The target is deoxycytidylate deaminase from a Mycobacterium phage, an enzyme that converts dCMP to dUMP. The site spans helices, loops and a strand near the C terminus, and the binder is an antibody Fv.

Target sequence: MSRPDWDEYFLGIATAAAQRSDCERSKVGAVVVKDRRVRGTGYNGAPAGAAGCSTCPRRLSGAVPGVSDYSSGATRCVAVHAEANALLYCDREDLIGATLYVTREPCYACSNLIAASGIERVVYPKES

Starting design: VH: EVQLVQSGAEVKKPGESLKISCKGSGYFFNLYSIGWVRQMPGKGLEWMGIIGPLQSKARYSPSFQGQVTISADKSISTAYLQWSSLKASDTAMYYCARESLLVGADYAFDYWGQGTLVTVSS VL: QSVLTQPPSVSGAPGQRVTISCTGSSSNIGAGNYVHWYQQLPGTAPKLLIYGNDDRPSGVPDRFSGSKSGTSASLAITGLQSEDEADYYCQSDDDSLDAIVFGGGTKLTVL

Computed backbone of the complex, before any changes:
């Protein structure tokens, strides 16, 4: 089996991070990389101290993943997004000029955080 | 729907300045780089440069370094291509295009503007 | 002279297969850089046809395919149709120029 290129390799790491997600509807992973080294990882999950995904308003409302509004009303998701978690637990100097790998296209809300973080490049996998 | 809408055609004289625009919609503009491509009448495509709104700095083809300025205004999702002093040889079609973020698509332009025809003549 | 060399024209009859070559060097395709392909219909903007050497964007028919070997790449079109009549451009990154480079373009005529 041939060795994956660096982008495929780091997307594989983001996929592994997604496996830690407690979200029963959508598992998303993210990894921050600089100088070919992982600087931070993240996955989507409920905030520390909050109830897990099984009581999430979005899950209980029957919202459609990727379609229904994530940020308000009955369809809101209380989980912290993988992108945000990866950025949150990464040193600022490691964010500047780094590449963010995410297992899906970033949502609108996280796109603002990414734009403000100093991340230089975002990569996500082809959808099947 | 992802769209890049460019400013309208321009007829200019040599020595005049010009700034043309490319407005993105249907996606989060600030994540994606915008490239500029020249096509002279009856000729092929030439990469002029690219601006990554994340980095806020433009990178230029050696052929165009110092000849044009590429900039962006993130607040209105718009990229610009600008000349301080046009030449007749600048007569061409100018396209803006968005760089894909898909793995394996480095510097692939997945969506293009409709083009801005610039005519420079005395 | 383009950094990436394409034949100026190719032609084929409906239903046939045609290929369009893209010849580079050790500083671009030969450095392992991706090759992308664009279709430009008359009077329109270019459209991404193939990316990453051999991947198709959504909506591009599977009769379009790409490949890369050594310092060269190739676009193949099978089941040739009249709407395929267009200009085709290859593209890669050149490490020596630190620049994106396009091929000179190939006009495909459907007979």
């Amino acid at each position: 089996m041939s060795r994956p290129d660096w982008d495929e390799y780091f997307l594989g790491i983001a996929t592994a991070a997604a496996q830690r997600s407690d979200c029963e509807r959508s598992k998303v992973g993210a990894v921050v990389v600089k100088d070919r080294r992982v600087r931070g990882t993240g996955y989507n999950g409920a905030p520390a101290g909050a109830a897990g995904c099984s009581t999430c308003p979005r899950r209980l409302s029957g919202a459609v993943p990727g379609v229904s509004d994530y940020s308000s009303g009955a369809t809101r998701c209380v989980a912290v997004h993988a992108e945000a978690n990866a950025l949150l637990y990464c040193d600022r100097e490691d964010l500047i000029g780094a590449t963010l790998y995410v297992t899906r296209e970033p949502c609108y809300a996280c796109s603002n955080l990414i734009a403000a973080s100093g991340i230089e490049r975002v990569v996500y996998p082809k959808e099947s | 729907e992802v769209q890049l809408v460019q400013s309208g055609a321009e007829v200019k004289k040599p020595g005049e300045s010009l700034k043309i625009s490319c407005k993105g919609s249907g996606y989060f503009f600030n994540l994606y780089s915008i490239g500029w491509v020249r096509q002279m009448p009856g000729k092929g495509l030439e990469w002029m440069g690219i601006i990554g709104p994340l980095q806020s700095k433009a990178r230029y083809s050696p052929s165009f370094q110092g000849q044009v300025t590429i900039s962006a205004d993130k607040s209105i999702s718009t990229a610009y291509l600008q000349w301080s002093s046009l030449k007749a040889s600048d007569t061409a079609m100018y396209y803006c295009a968005r760089e894909s973020l898909l793995v394996g698509a480095d510097y692939a332009f997945d969506y293009w503007g409709q083009g801005t025809l610039v005519t420079v003549s005395s | 002279q383009s950094v990436l060399t394409q034949p100026p024209s190719v032609s084929g009859a409906p239903g046939q297969r045609v290929t369009i070559s893209c010849t580079g060097s050790s500083s671009n395709i030969g450095a392992g850089n991706y090759v992308h392909w664009y279709q430009q219909l008359p009077g329109t903007a270019p459209k991404l046809l193939i990316y990453g050497n051999d991947d198709r964007p959504s909506g591009v028919p599977d009769r379009f395919s790409g490949s890369k070997s050594g310092t060269s790449a190739s676009l193949a079109i099978t089941g040739l149709q009249s709407e395929d009549e267009a200009d085709y451009y290859c593209q890669s990154d050149d490490d020596s120029l630190d620049a994106i480079v396009f091929g000179g373009g190939t006009k495909l005529t459907v007979l």

Nothing here is measured in the laboratory: all structures and outcomes are computed. Numbering is sequential along each chain. Binder residues are marked VH or VL, and unmarked residues belong to the target.

## Variant 1

In VH L101Y + VH V103W + VL Y51D, the original VH Leu101 and VH Val103 hydrogen-bond to Tyr124, backbone to backbone. The leucine rests on Val122 and Tyr124, the valine on Asp7, Leu11 and Val123, and VL Tyr51 grazes Lys126. With these mutations, predicted binding gets far worse than for the starting design. No reliable pose emerges. The larger rings may disrupt the backbone pairing of CDR-H3, but no mutation is isolated.

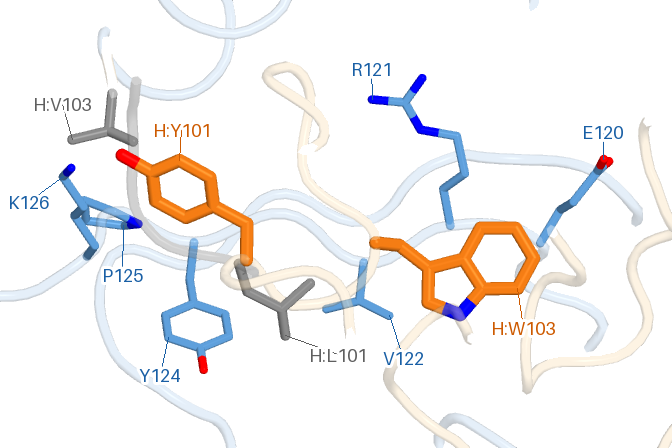
VH V103W and VH L101Y near Val122, Tyr124 and Pro125, with the old binder overlaid on the new pose (old side chains gray, new orange, target residues blue). Only one of the repeated predictions is pictured each time, with dashes for its possible hydrogen bonds; the discussion ignores those that don't recur across predictions.

## Variant 2

VH Y32V replaces a CDR-H1 tyrosine that hydrogen-bonds to Glu105. The mutation is expected to weaken binding greatly. The binder can no longer be placed with confidence, which suggests that valine cannot replace the tyrosine's long ring and hydroxyl.

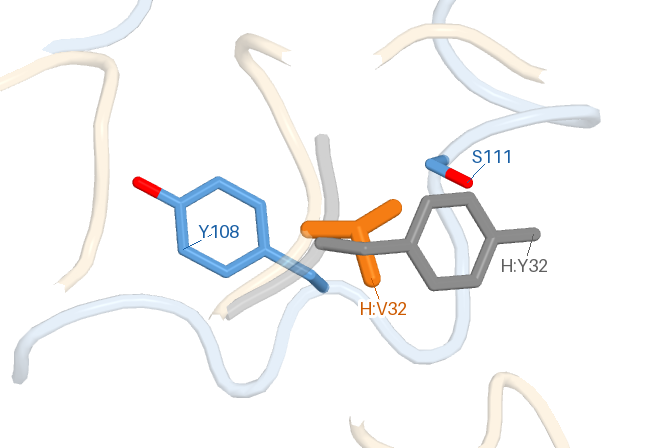
VH Y32V near Tyr108 and Ser111, with the old binder overlaid on the new pose.

## Variant 3

VH Q55R + VH D106R changes a glutamine with no stable contact and an aspartate that forms a salt bridge with Arg121 but lies near Asp7. Judged against the running best, the pair confers greatly improved predicted binding and is carried forward.

VH Arg106 lies against Arg121 despite their shared charge, while VH Arg55 finds no lasting partner. VH Leu31 gains Ala115 and VL Arg56 gains a backbone hydrogen bond to Lys126, while the links from VH Tyr32 to Glu105 and VL Asp55 to Lys126 disappear. Relief of repulsion from Asp7 may contribute, though neither mutation can be credited alone.

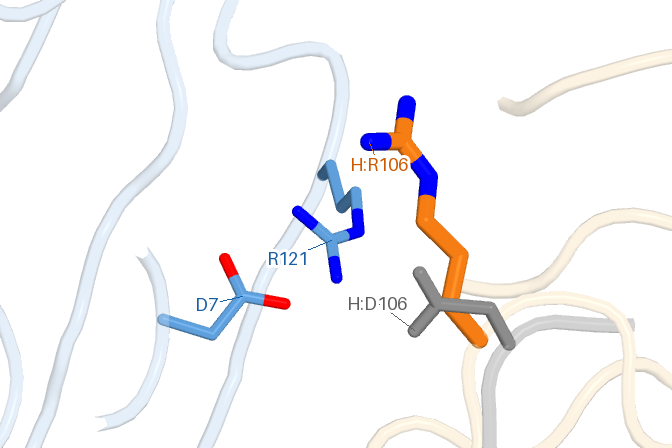
VH D106R with Asp7 and Arg121.

## Variant 4

VH L31I + VH R106P alters the leucine on Ser111, Ile114 and Ala115 and the arginine against Arg121. Predicted affinity goes down sharply. Isoleucine keeps the leucine's partners, whereas proline hardly reaches Arg121. That lost packing or a stiffer loop may be costly in this background, even though VH Tyr32 regains its bond to Glu105.

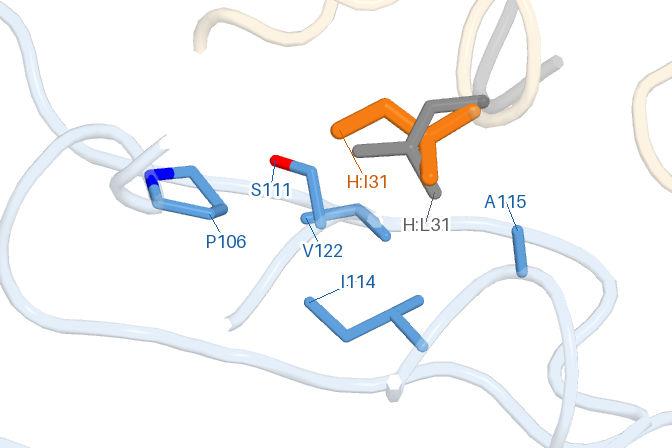
VH L31I with Ser111, Ile114 and Ala115.

## Variant 5

VL Y34D + VL R56Y replaces a tyrosine hydrogen-bonded to Asp5 and an arginine with a backbone bond to Lys126. The pair seems not to matter for predicted binding. The backbone bond survives, and VL Asp34 now sits near the like-charged Asp5. A restored salt bridge from VL Asp55 to Lys126 may offset that repulsion.

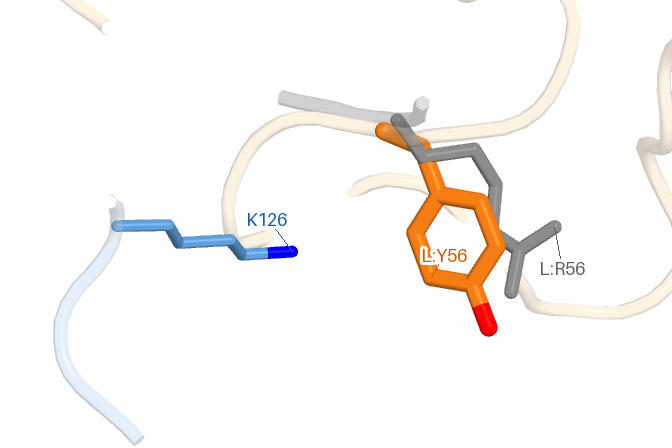
VL R56Y with Lys126.

## Variant 6

In VH F28Y + VH Y32M, the original phenylalanine covers Tyr108, Ser111, Asn112 and Ala115, and the tyrosine brushes Glu105 and Tyr124. Here, modelled binding gets worse. VH Tyr28 bonds to the Tyr108 backbone but leaves Asn112 and Ala115, and VH Met32 holds no stable contact. These losses apparently outweigh new bonds from VH Arg55 to the backbones of Ala115 and Ala116.

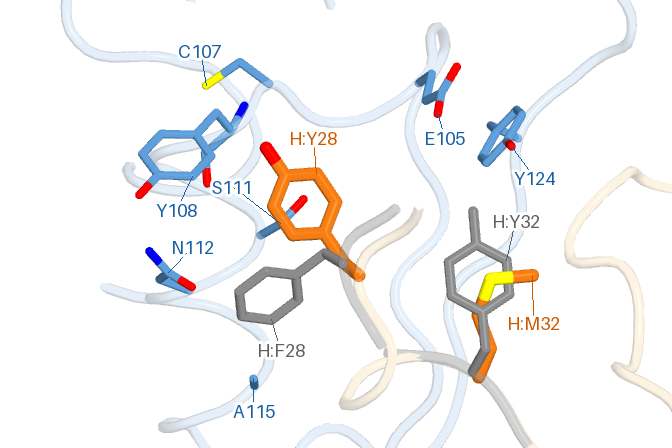
VH F28Y and VH Y32M with Glu105, Tyr108, Ser111 and Tyr124.

## Variant 7

VH L31S + VH P53N + VH R106E changes residues resting on the Ser111 to Ala115 helix, Glu120 and Arg121, respectively. The combination is expected to weaken binding severely. The pose is too uncertain to assign contacts. Loss of nonpolar surface and the return of an acid near Asp7 are both plausible causes.

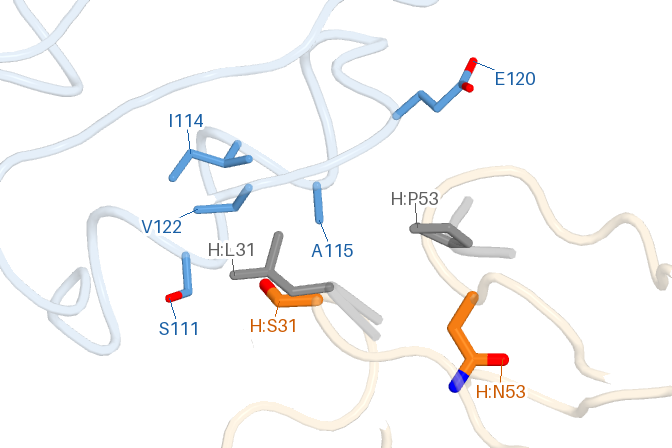
VH L31S and VH P53N with Ser111, Ile114, Ala115 and Glu120.

## Variant 8

VH G52R + VH R106T + VL Y34S replaces a glycine with no regular partner, the arginine against Arg121 and the tyrosine bonded to Asp5. Judged against the running best, it confers greatly diminished predicted binding. VH Arg52 forms a salt bridge with Glu120, and VH Thr106 bonds to Asp7 and Arg121. However, VL Ser34 loses Asp5, VH Leu31 loses Ala115 and VH Val103 loses Val123, and the new polar contacts apparently cannot compensate.

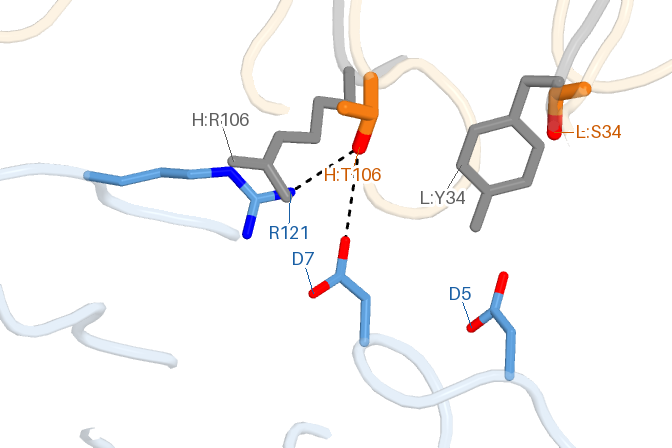
VH R106T and VL Y34S with Asp5, Asp7 and Arg121.

## Variant 9

VH V103F enlarges a valine nestled among Asp7, Glu8, Leu11, Val123 and Pro125. Predicted affinity goes down. Phenylalanine retains the helix contacts and the backbone bond to Tyr124 but loses Val123 and Pro125, and VH Leu31 leaves Ala115. The ring is probably too large to fit against helix and strand at once.

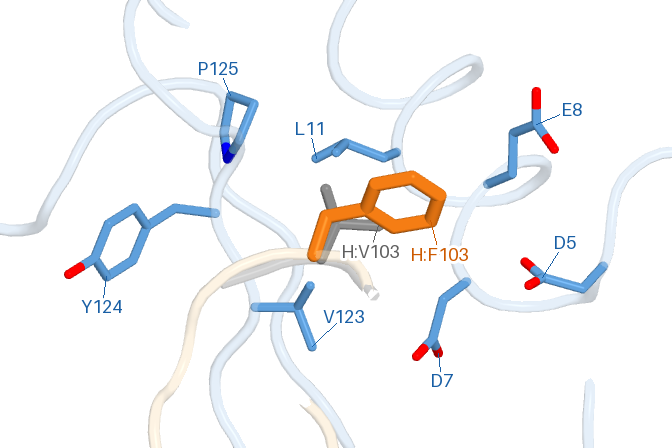
VH V103F with Asp7, Glu8, Leu11, Val123 and Pro125.

## Variant 10

VH F28Y, now alone, adds a hydroxyl to the ring on Tyr108, Ser111, Asn112 and Ala115. It seems to make little difference to computed binding. Tyrosine trades Asn112 and Ala115 for Cys107 and a bond to the Tyr108 backbone, apparently an even exchange. This points to VH Y32M as the likelier liability in variant 6.

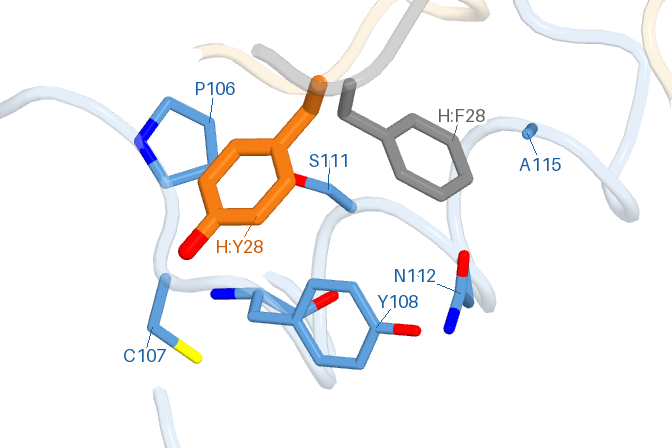
VH F28Y with Cys107, Tyr108, Ser111 and Asn112.

## Variant 11

VH L31I + VH A58I + VH L101N changes the leucine on Ser111, Ile114 and Ala115, an alanine without stable contacts, and the leucine on Val122 and Tyr124. With this set, predicted binding gets better, and it becomes the running best. All three positions keep the same contacts as before, including the backbone bond to Tyr124, so the gain is unexplained. The tolerance of VH Ile31 here suggests that proline was the problem in variant 4.

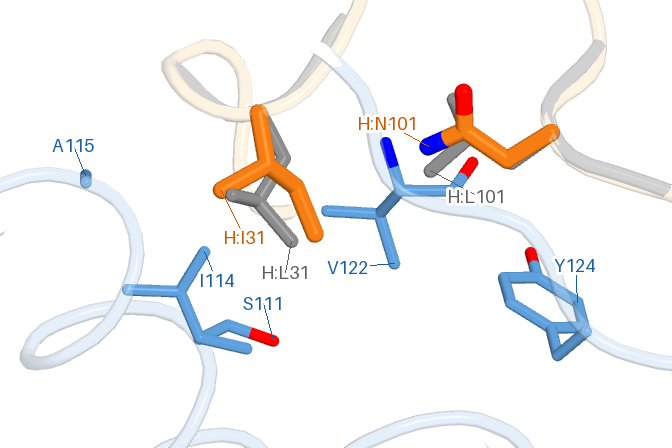
VH L31I and VH L101N with Ser111, Ile114, Ala115, Val122 and Tyr124.

## Variant 12

VH N101Q + VL R56Y lengthens the amide on Val122 and Tyr124 and replaces the arginine bonded to Lys126. The pair is expected to leave binding as is. Both positions keep their contacts, and VL Asp55 regains its salt bridge with Lys126. Their hydrogen bonds involve the backbone, which may explain the tolerance.

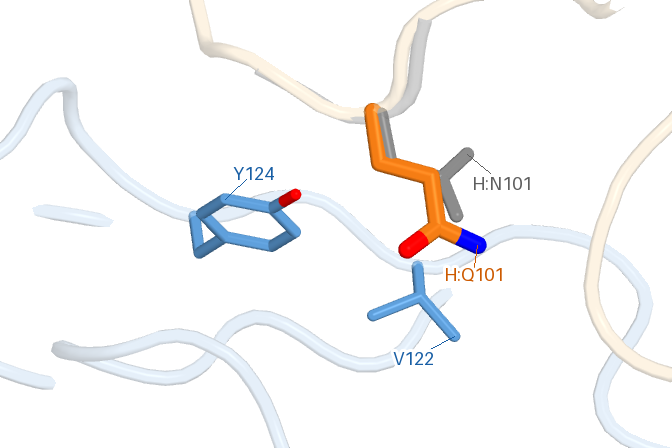
VH N101Q with Val122 and Tyr124.

## Variant 13

VH N30S + VH R106T alters an asparagine that skims Ala115 and the arginine against Arg121. Relative to the running best, it confers diminished modelled binding. Serine still skims Ala115, and threonine hydrogen-bonds to Arg121. VH Leu54 gains Ile119, but VH Ile31 loses Ser111 and Ala115 and VH Pro53 loses Glu120, so looser packing may be responsible.

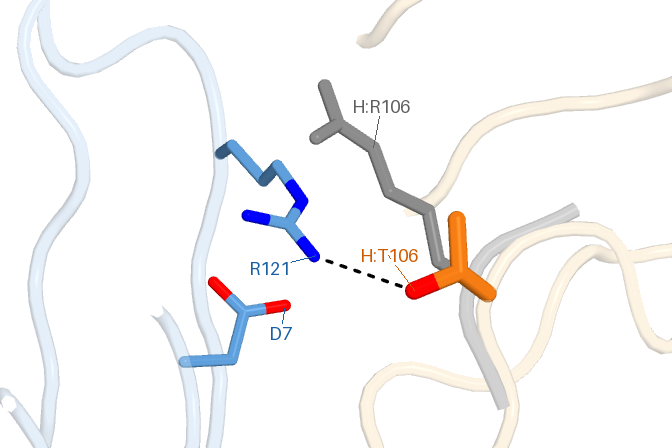
VH R106T with Asp7 and Arg121.

## Variant 14

VH G52K + VH G104R puts basic side chains on two glycines that lack persistent contacts. Predicted affinity stays about the same. Lysine reaches Glu120 and arginine reaches Glu8, while VH Ile31 loses Ser111 and Ile114 and VH Pro53 loses Glu120. The gains and losses may cancel.

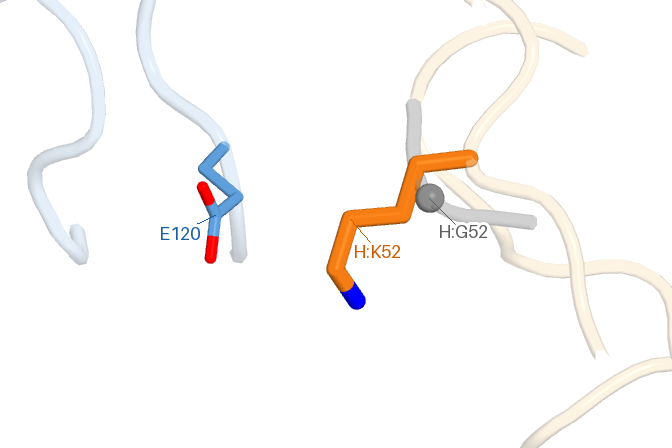
VH G52K with Glu120.

## Variant 15

VH L54H + VH N101L replaces the leucine on Gly118 and Glu120 and the asparagine on Val122 and Tyr124. The pair seems not to affect predicted binding. Histidine keeps Gly118 and makes a backbone hydrogen bond with Glu120, and VH Leu101 preserves the strand pairing. That may be enough, although VH Ile31 loses Ser111 and VH Tyr32 loses a bond to Tyr124.

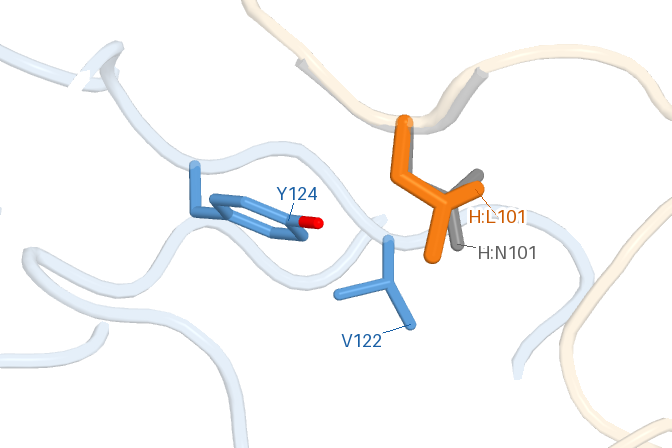
VH N101L with Val122 and Tyr124.

## Variant 16

VH G104R alone replaces the CDR-H3 glycine, which has no consistent partner. For this mutation, predicted binding gets slightly better, and it is carried forward. Arginine lies against Glu8 and forms a salt bridge with it, and VL Tyr34 adds packing against Asp5. A positive charge probably suits this acidic patch, and VH G52K may have masked the small benefit in variant 14.

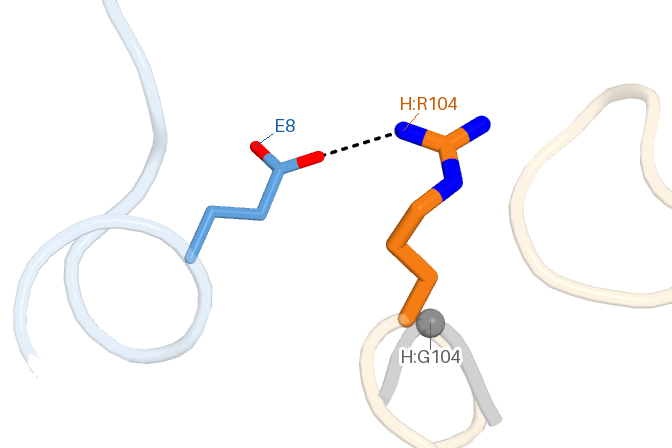
VH G104R with Glu8.

## Variant 17

VH P53L + VH N101L + VH R106P changes the proline on Glu120, the asparagine on Val122 and Tyr124, and the arginine on Arg121. The set is expected to leave binding about as it is. VH Leu53 loses Glu120, VH Leu101 keeps the strand contacts and VH Pro106 only grazes Arg121. CDR-H1 gains Glu105 and Pro106 while VH Ile31 releases Ile114 and Ala115. This shift, or the presence of VH Arg104, may explain why proline is tolerated here, unlike in variant 4.

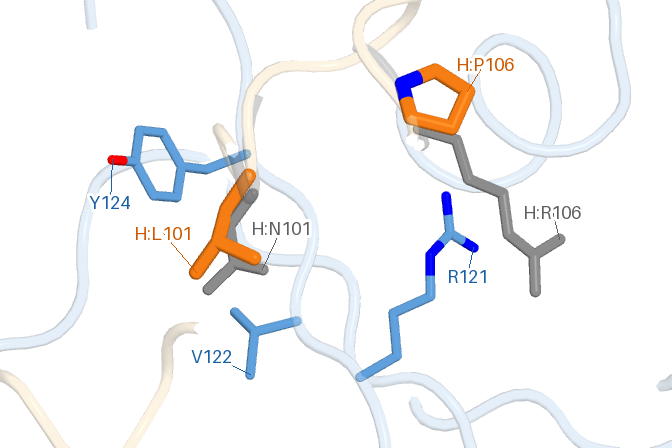
VH N101L and VH R106P with Arg121, Val122 and Tyr124.

## Variant 18

VH S56T + VL D93Y changes two residues with no lasting hold on the target. Judged against the running best, it confers no appreciable change in predicted binding. Neither new side chain engages the target, the likely reason, although VH Ile31 loses Ala115 and VH Leu54 loses Glu120.

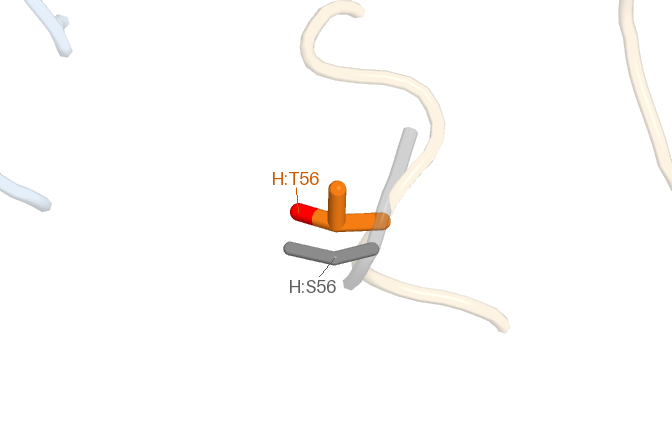
VH S56T, with no target residue close enough to draw.

## Variant 19

VL P57A replaces a CDR-L2 proline that makes no stable contact. Predicted affinity stays about the same. Alanine makes none either, so the position probably lies outside the interface.

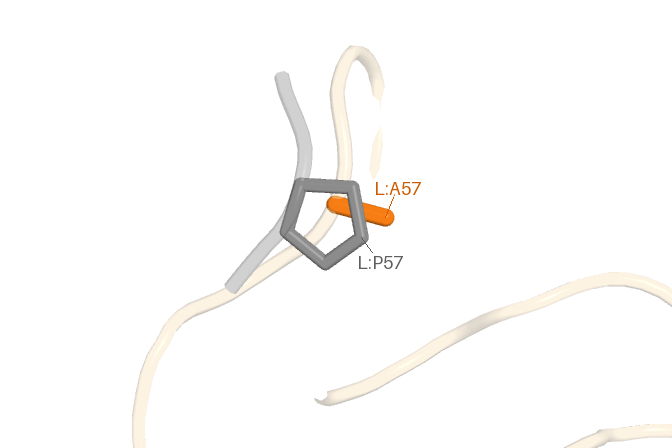
VL P57A, with no target residue within drawing range.

## The overall best design

Variant 16 is the overall best, with far better predicted binding than the start and a confidently modelled interface. It carries VH L31I + VH Q55R + VH A58I + VH L101N + VH G104R + VH D106R, and VL is unchanged.

Final design: VH: EVQLVQSGAEVKKPGESLKISCKGSGYFFNIYSIGWVRQMPGKGLEWMGIIGPLRSKIRYSPSFQGQVTISADKSISTAYLQWSSLKASDTAMYYCARESNLVRARYAFDYWGQGTLVTVSS VL: QSVLTQPPSVSGAPGQRVTISCTGSSSNIGAGNYVHWYQQLPGTAPKLLIYGNDDRPSGVPDRFSGSKSGTSASLAITGLQSEDEADYYCQSDDDSLDAIVFGGGTKLTVL

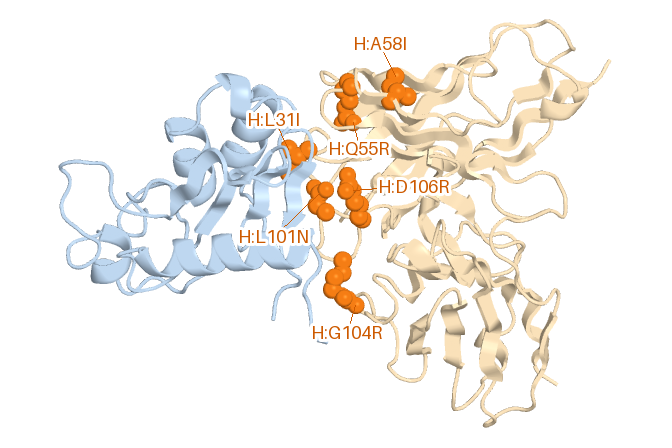
The final complex, with the target pale blue, the binder pale orange and side chains that differ from the start as orange spheres.

## What the target wants from a binder

The predictions favor a CDR-H3 that pairs with the Tyr124 backbone through VH positions 101 and 103. VH position 101 accepts leucine, asparagine or glutamine, whereas VH position 103 prefers a compact valine between Leu11 and Val123. Near the acidic Asp5, Asp7 and Glu8, positive charge is favored. VH Arg104 gives a slight gain, and arginine is the best-supported choice at VH position 106, although that position is never varied alone.

In CDR-H1, the predictions favor phenylalanine or tyrosine at VH position 28 against Tyr108, isoleucine or leucine at VH position 31 against Ile114, and tyrosine at VH position 32 within reach of Glu105 or Tyr124. VH Pro53, VH Leu54 and VH Lys57 cover Glu120, while VL Tyr34 and VL Arg56 add contacts to Asp5 and Lys126 from positions that appear more tolerant.

The predictions argue against a bulky ring at VH position 103, removal of VH Tyr32, an acid at VH position 106, and new polar contacts that come at the expense of packing on the Ser111 to Ala115 helix.